Q: The target is an EthD domain-containing protein from Capronia, with this sequence: MLVLTICAFRKAGMGEDEFHHYMSEIHAPLIRDLLVKHGITRYSMTHNTTHTRSLVPQIQDSQFANNNAYDMVTQIRFPEIDNFVSFRNDPFYVEKIMPDHDRFTDPDRVL

The starting minibinder is: LIKIFTIKDEDGKKQKVILAGEYEDFPFGDESDDDDELFIAAAALAVVIKLKDLKKKEMNFEVEINGKTKKIKVPFVFLYGGLLILLSEI

Backbone model:
Amino acid sequence: MLVLTICAFRKAGMGEDEFHHYMSEIHAPLIRDLLVKHGITRYSMTHNTTHTRSLVPQIQDSQFANNNAYDMVTQIRFPEIDNFVSFRNDPFYVEKIMPDHDRFTDPDRVL
Amino acid sequence: LIKIFTIKDEDGKKQKVILAGEYEDFPFGDESDDDDELFIAAAALAVVIKLKDLKKKEMNFEVEINGKTKKIKVPFVFLYGGLLILLSEI
């Protein structure tokens, strides 16, 4: 079983509530049916917010790695690489989903 | 969601890794629940992977889950449009 993990920073000028709303209410519904069409079996998002960032220092000590800097971690699960390749090559992905990434990611920030 | 994993890299370096956040899950089929922790653990690898690792062809990690050691193979990691992207075999 394969898992693709995608880590992103929210776009500059986009507040975290606005980002979370966009991802949950606009972006995820946009891609869900296409994921199913291409045999993807699981889809998740983890949003790292001001609140969740504030929790980490309360449990962290010197034994821990650095904290997760990304604003969002998305995961999809699929049995074979061809599931992902067919998803990525679908005209709907190319025309609608790929351009939508520019609305919420920060392409200039990399860890 | 707060998850803590112990992750060992190929150099034998062990680190505790926190994955914290507001979690949304969209299951599509009848999958076993016994791989939920391993699926989430694959996300925790993003914390330990460094930019120097982008040149490696394959990486192998060990993760402790419920007192058991599980292996995650990462065939490749890359950057695309400001995104860090990992492919993991679980």
């Amino acid at each position: 079983m394969l898992v693709l993990t995608i880590c992103a920073f929210r776009k500059a000028g986009m507040g975290e509530d606005e980002f979370h709303h966009y991802m949950s209410e606009i972006h995820a519904p946009l891609i869900r049916d296409l994921l199913v069409k291409h045999g993807i079996t699981r889809y998740s998002m983890t949003h790292n917010t001001t609140h969740t960032r504030s929790l980490v220092p309360q449990i962290q000590d010197s034994q821990f790695a650095n904290n997760n800097a990304y604003d969002m971690v998305t995961q999809i699960r699929f049995p074979e690489i061809d599931n992902f390749v067919s998803f990525r090559n679908d005209p709907f992905y190319v025309e609608k989903i790929m351009p939508d990434h520019d609305r919420f990611t920060d392409p200039d920030r990399v860890l | 969601l707060i998850k803590i994993f112990t992750i060992k890299d190929e150099d034998g370096k062990k680190q505790k890794v926190i994955l914290a956040g507001e979690y949304e899950d969209f299951p599509f089929g009848d999958e076993s629940d016994d791989d939920d922790e391993l699926f989430i653990a694959a996300a925790a690898l993003a914390v330990v992977i460094k930019l120097k690792d982008l040149k490696k062809k394959e990486m192998n990690f060990e993760v402790e889950i419920n007192g058991k050691t599980k292996k995650i193979k990462v065939p490749f990691v890359f950057l695309y449009g400001g995104l860090l992207i990992l492919l993991s075999e679980i």

A: All structures and binding changes discussed here are computed predictions, not measurements.

Q: True or false: with asparagine in place of Gln15, the binder is predicted to bind less tightly than the starting design, the initial reference.

A: False; predicted binding is roughly equal. Gln15, in the binder's second strand, rests against Ala65 in a target loop. The shorter asparagine only grazes that residue and the target's Gln63, so this packing seems to contribute little.

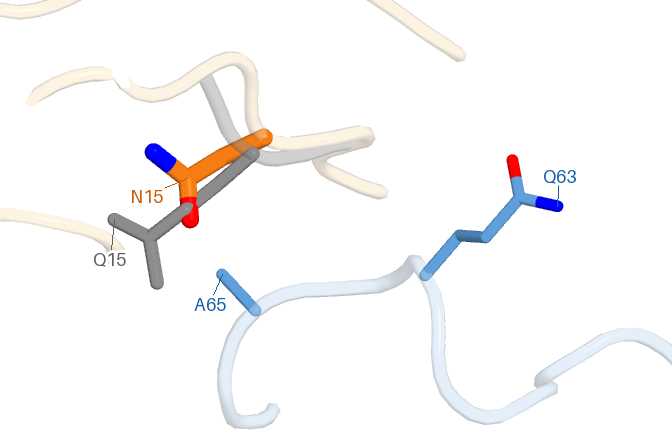
Asparagine (orange) in place of Gln15 (gray), beside the target's Gln63 and Ala65 (blue). Each close-up shows one of several predicted models, with close polar atoms joined by dashes; the text goes by what most predictions agree on, which may be fewer bonds.

Q: Does lysine in place of the binder's Leu83 weaken the interaction?

A: No, the predicted interaction tightens, and this mutant becomes the reference. In the binder's sixth strand, lysine lies against the target's Ile6 and Ala8 as leucine did, while binder Val47 loses touch with target Asn68. The contacts don't explain the gain. Possibly lysine's hydrocarbon stem preserves the packing while its charged tip suits the surrounding water.

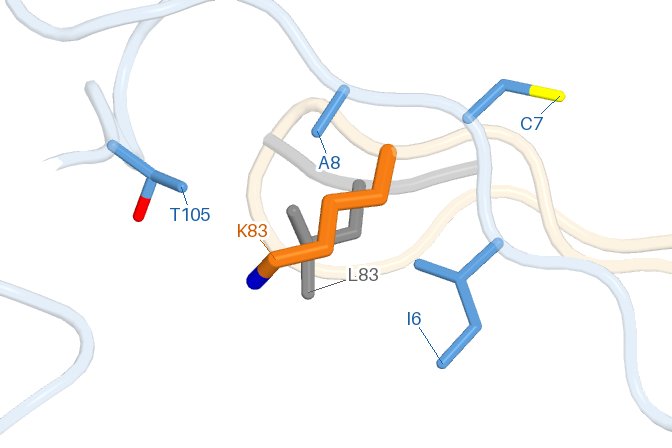
Lysine in place of Leu83, with target Ile6, Cys7, Ala8 and Thr105.

Q: Assess whether leucine in place of Gly21, with tryptophan in place of Phe26, damages binding.

A: It doesn't; modelled binding is stable. Both sit in the binder's second strand. Leucine packs against the target's Thr46 and Asn48, where glycine made only glancing contact. Tryptophan keeps phenylalanine's backbone hydrogen bond to target Tyr43 but trades Met45 for Arg32. Together, the bulkier side chains bring no net benefit.

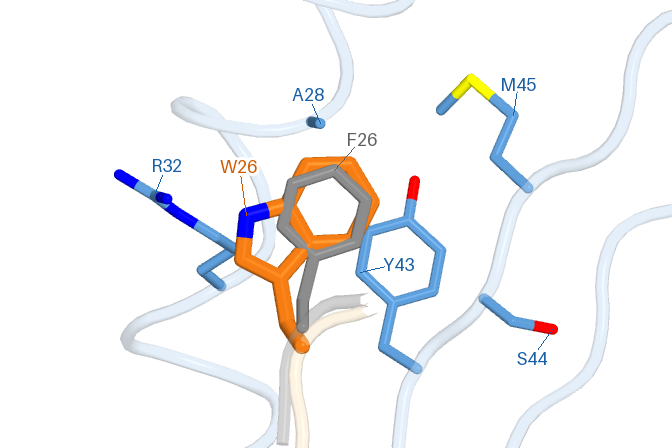
Tryptophan in place of Phe26, with target Ala28, Arg32, Tyr43 and Met45.

Q: Does methionine in place of Leu79 tend to improve or spoil binding?

A: It seems to do neither in the prediction. Leu79, in the binder's fifth strand, packs against the target's Leu111. Methionine gives that up and just brushes target Tyr70, and binder Leu51 also leaves Leu111. This small hydrophobic cluster appears dispensable.

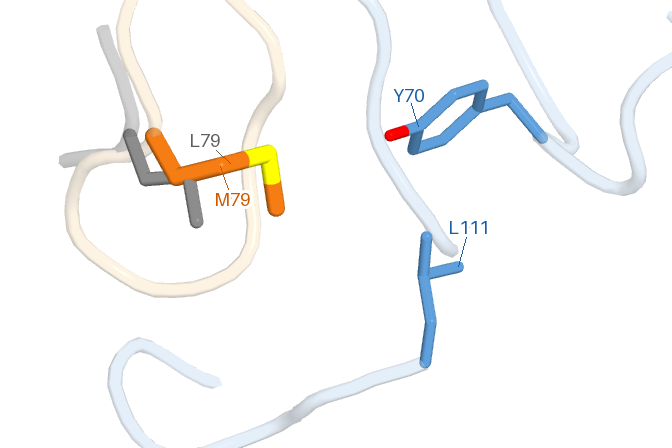
Methionine in place of Leu79, with target Tyr70 and Leu111.

Q: True or false: the mutant with aspartate in place of Glu22 binds less tightly than the reference.

A: False; computed binding is about equal. The shorter acid no longer reaches the target's His20 but keeps the backbone hydrogen bond to His47. That pairing by the binder's second strand may matter more than side-chain reach.

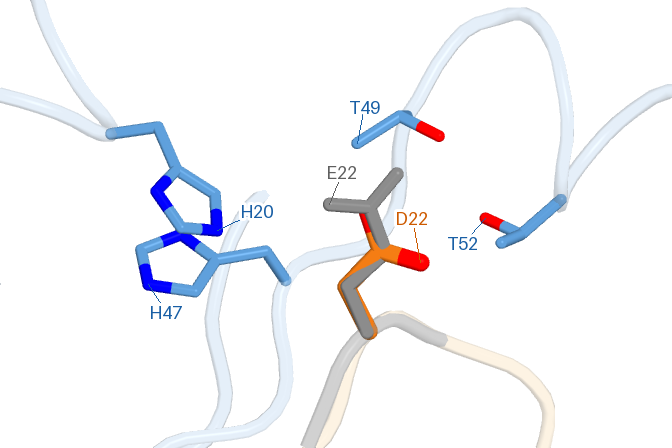
Aspartate in place of Glu22, with target His20 and His47.

Q: Does glycine in place of Asp36 weaken the interaction?

A: No, the modelled interaction is essentially unaffected. Asp36, in the binder's helix, forms a salt bridge with the target's Arg42, which glycine cannot do. Binder Glu31 now settles against that arginine, so other nearby acids may compensate.

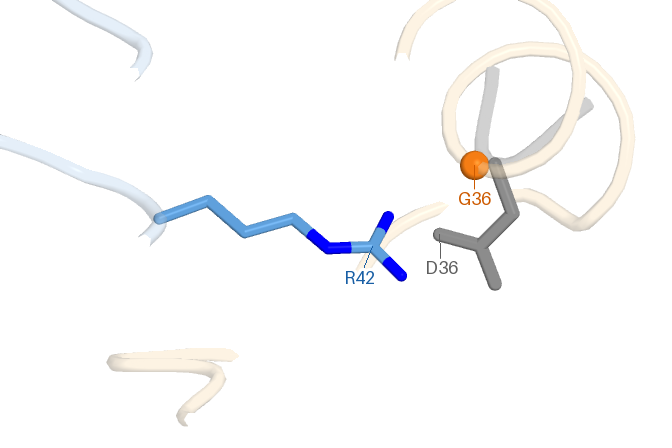
Glycine in place of Asp36, with target Arg42.

Q: Assess whether aspartate in place of Leu51, with alanine in place of Ser88, damages binding.

A: It doesn't; predicted binding holds steady. In a binder loop, aspartate loses leucine's contact with target Leu111 and finds no lasting partner. In the sixth strand, alanine retains serine's hydrogen bond to target Val3, which uses the backbone and needs no hydroxyl.

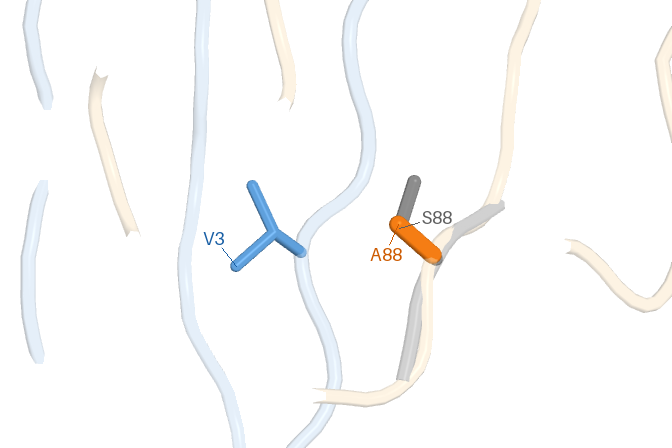
Alanine in place of Ser88, with target Val3.

Q: Is binding improved or spoiled by aspartate in place of Glu24 plus glutamate in place of Leu51?

A: Neither, by the prediction. Glu24, in the binder's second strand, hydrogen-bonds to the target's His20, Ser24 and His47. The shorter aspartate keeps only His20 of those, along with the backbone bond to Met45. Glutamate at binder position 51 lets go of target Leu111. The full polar network seems unnecessary.

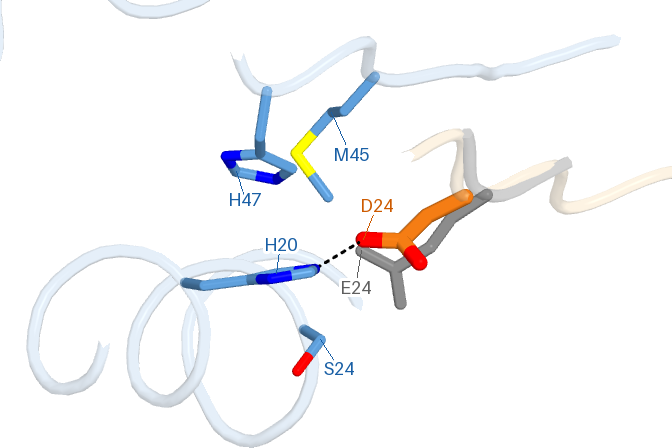
Aspartate in place of Glu24, with target His20, Ser24, Met45 and His47.

Q: True or false: arginine in place of Leu86 makes the binder hold less tightly than the reference.

A: True, it is predicted to bind less tightly. Both residues hydrogen-bond through the backbone to the target's Thr5, midway along the binder's sixth strand. Binder Leu79 loses target Leu111, but other mutants tolerate that, so the contacts give no clear cause. A long, charged side chain may fit poorly where leucine lies against the target's sheet.

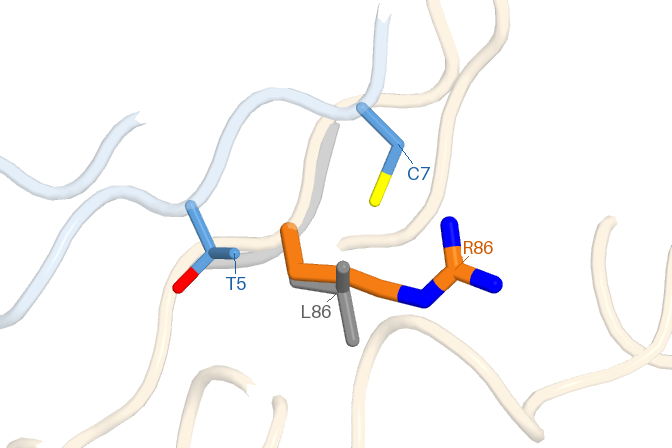
Arginine in place of Leu86, with target Thr5 and Cys7.

Q: Does leucine in place of Ala46 weaken the interaction?

A: No, the computed interaction is essentially unchanged. From the binder's helix, alanine scarcely reaches the target's Cys7 and Asn68. Leucine packs against both, plus Tyr70 and Val73. There seems to be room for a larger hydrophobic group, but no reward for filling it.

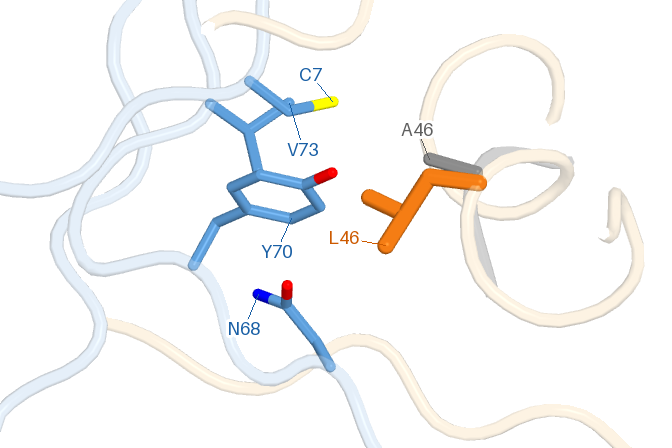
Leucine in place of Ala46, with target Cys7, Asn68, Tyr70 and Val73.

Q: Assess whether arginine in place of Glu22, with asparagine in place of Asp25, damages binding.

A: It doesn't; binding is predicted to stay level. Despite reversing the charge, arginine keeps glutamate's packing on target His20 and its backbone bond to His47. Further along the binder's second strand, asparagine turns the salt bridge with target Arg42 into a hydrogen bond. Neither acid appears essential.

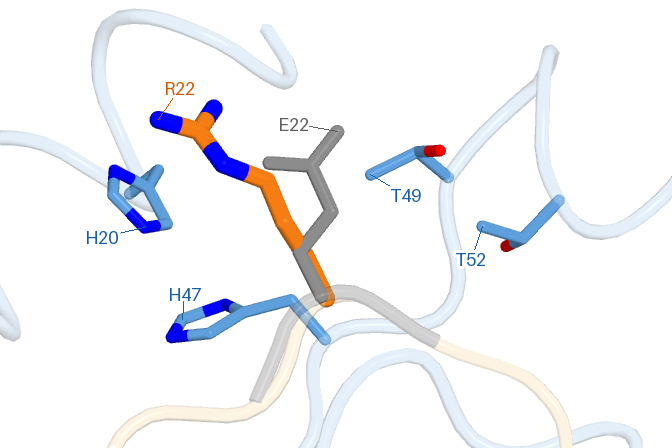
Arginine in place of Glu22, with target His20 and His47.

Q: Do valine in place of Ile40 and lysine in place of Leu79 tend to improve or spoil binding?

A: They seem to do neither in the model. Valine, like isoleucine, only skims the target's Gln75 from the binder's helix. Lysine behaves as methionine did, leaving target Leu111 and brushing Tyr70, which suggests that binder position 79 need not be hydrophobic.

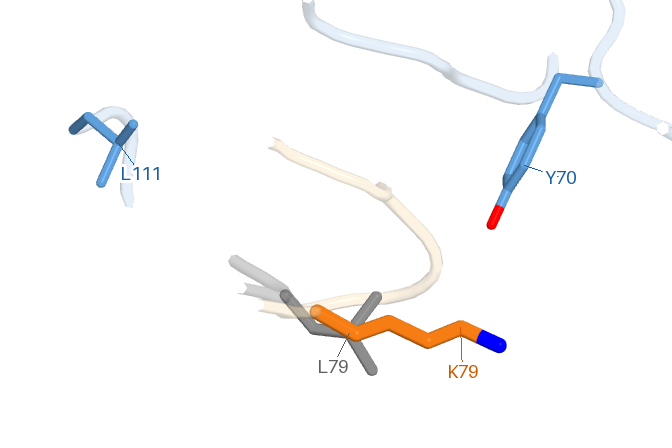
Lysine in place of Leu79, with target Tyr70 and Leu111.

Q: True or false: the mutant with tyrosine in place of Glu24 and valine in place of Asp36 binds less tightly than the reference.

A: False; predicted binding is much the same. Tyrosine keeps the hydrogen bonds to target His20 and the Met45 backbone, loses those to Ser24 and His47, and lays its ring against both histidines. Valine touches target Arg42 without a salt bridge. New packing may offset the lost polar contacts.

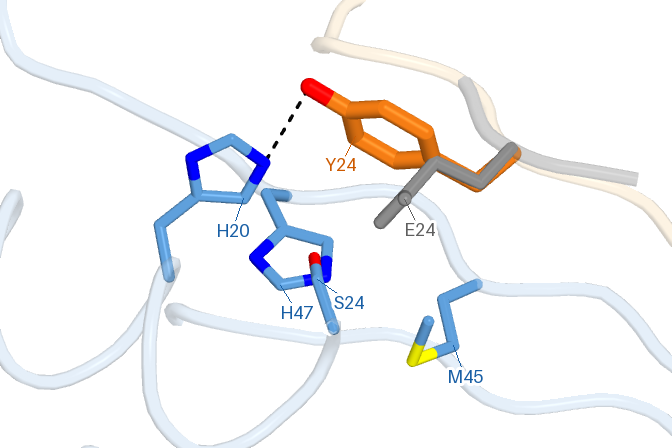
Tyrosine in place of Glu24, with target His20, Ser24, Met45 and His47.

Q: Does leucine in place of Phe28 weaken the interaction?

A: No, the predicted interaction is essentially unaffected. Phe28, in the binder's second strand, nestles between the target's helical Arg32, Leu35 and Val36 and its stretch from Ile40 to Tyr43. Leucine reaches the same residues, though the backbone bond to Thr41 goes. An aliphatic side chain seems to serve this pocket as well as a ring.

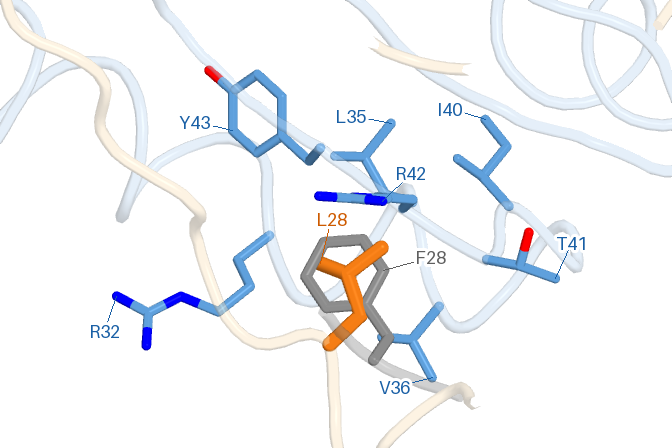
Leucine in place of Phe28, with target Arg32, Leu35, Val36 and Ile40 through Tyr43.

Q: Assess whether methionine in place of Leu1, with lysine in place of Pro27, damages binding.

A: It doesn't; predicted binding improves, and this mutant becomes the reference. At the start of the binder's first strand, methionine grazes target Thr46 just as leucine did. In the second strand, proline hardly meets target Thr41, whereas lysine packs against Arg42 despite their like charges. Removing proline might ease strand pairing, and nearby binder acids might temper the repulsion, but neither replacement can be credited separately.

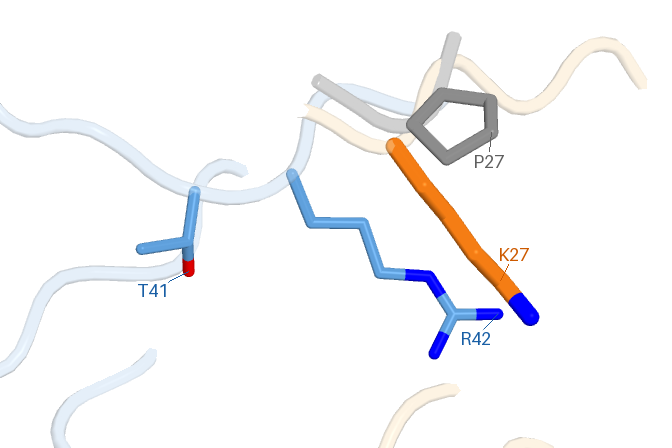
Lysine in place of Pro27, with target Thr41 and Arg42.

Q: Do asparagine in place of Gln15 and lysine in place of Leu51 tend to improve or spoil binding?

A: Neither, according to the prediction. Asparagine again loosens the contact with target Ala65. In this reference, the binder's Leu51 already lacks a steady target partner, and lysine finds none either, so there is presumably little to lose.

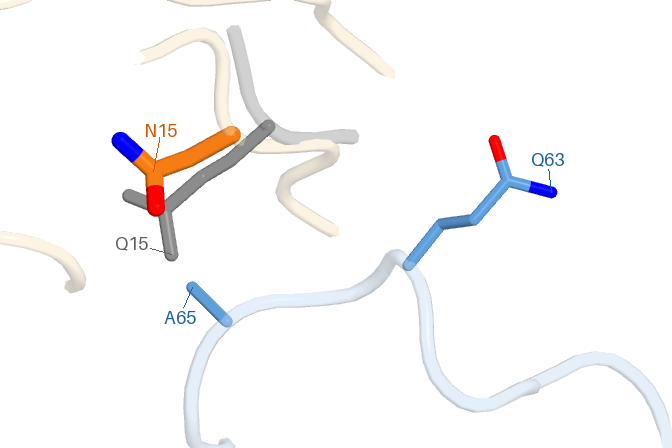
Asparagine in place of Gln15, with target Gln63 and Ala65.

Q: True or false: phenylalanine in place of Ile2 makes the binder hold less tightly than the reference.

A: False; modelled binding is roughly equal. Ile2, in the binder's first strand, rests on Leu55 of a target helix. The larger ring also reaches target Ile59, while binder Ile18 loses target Gln60, perhaps an even exchange.

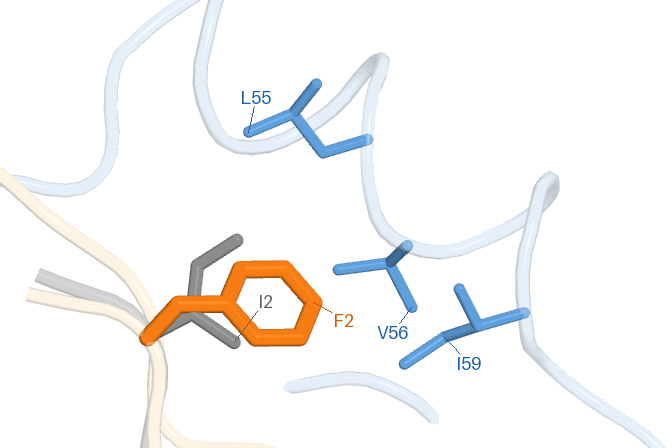
Phenylalanine in place of Ile2, with target Leu55, Val56 and Ile59.

Q: Which design comes out best overall?

A: The one carrying methionine in place of Leu1, lysine in place of Pro27 and lysine in place of Leu83. It is predicted to bind better than the start, with a confidently modelled interface: MIKIFTIKDEDGKKQKVILAGEYEDFKFGDESDDDDELFIAAAALAVVIKLKDLKKKEMNFEVEINGKTKKIKVPFVFLYGGKLILLSEI

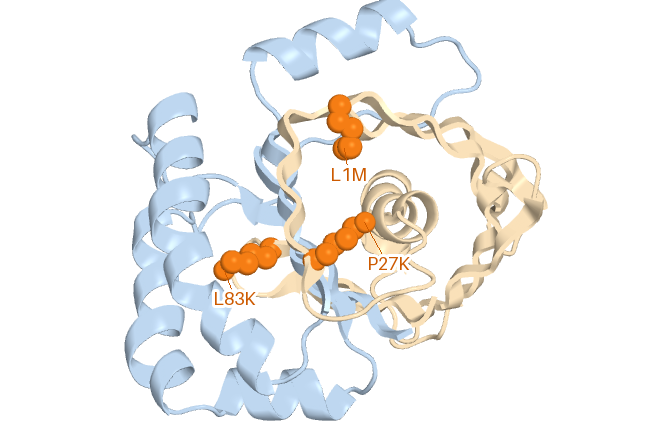
The final complex, with the target pale blue, the binder pale orange and the changed side chains as orange spheres.

Q: What does this target want from a binder?

A: The predictions favor backbone pairing along two target strands. Binder residues 84 to 90 pair with the target's Cys7, Thr5, Val3 and Met1, and binder residues 22 to 28 with its His47, Met45, Tyr43 and Thr41.

The best model surrounds these with hydrophobic side chains. Binder position 28 fills the pocket by target Leu35 and Val36, with phenylalanine or leucine. Though never varied, binder Phe39 lies on target Val3 and Gln75, Ile18 on Val56, Ile59 and Phe64, and Ile85 and Leu87 on Leu4. Binder acids gather around target Arg42 and Arg77, although the salt bridges from Asp25 and Asp36 each appear expendable.

On the binder, the predictions favor lysine at 83, methionine at 1 together with lysine at 27, and keeping leucine at 86, where arginine is the replacement to avoid. Positions 22, 24, 36, 51 and 79 accept varied chemistry, and extra bulk at 2 or 46 adds contacts without a predicted gain.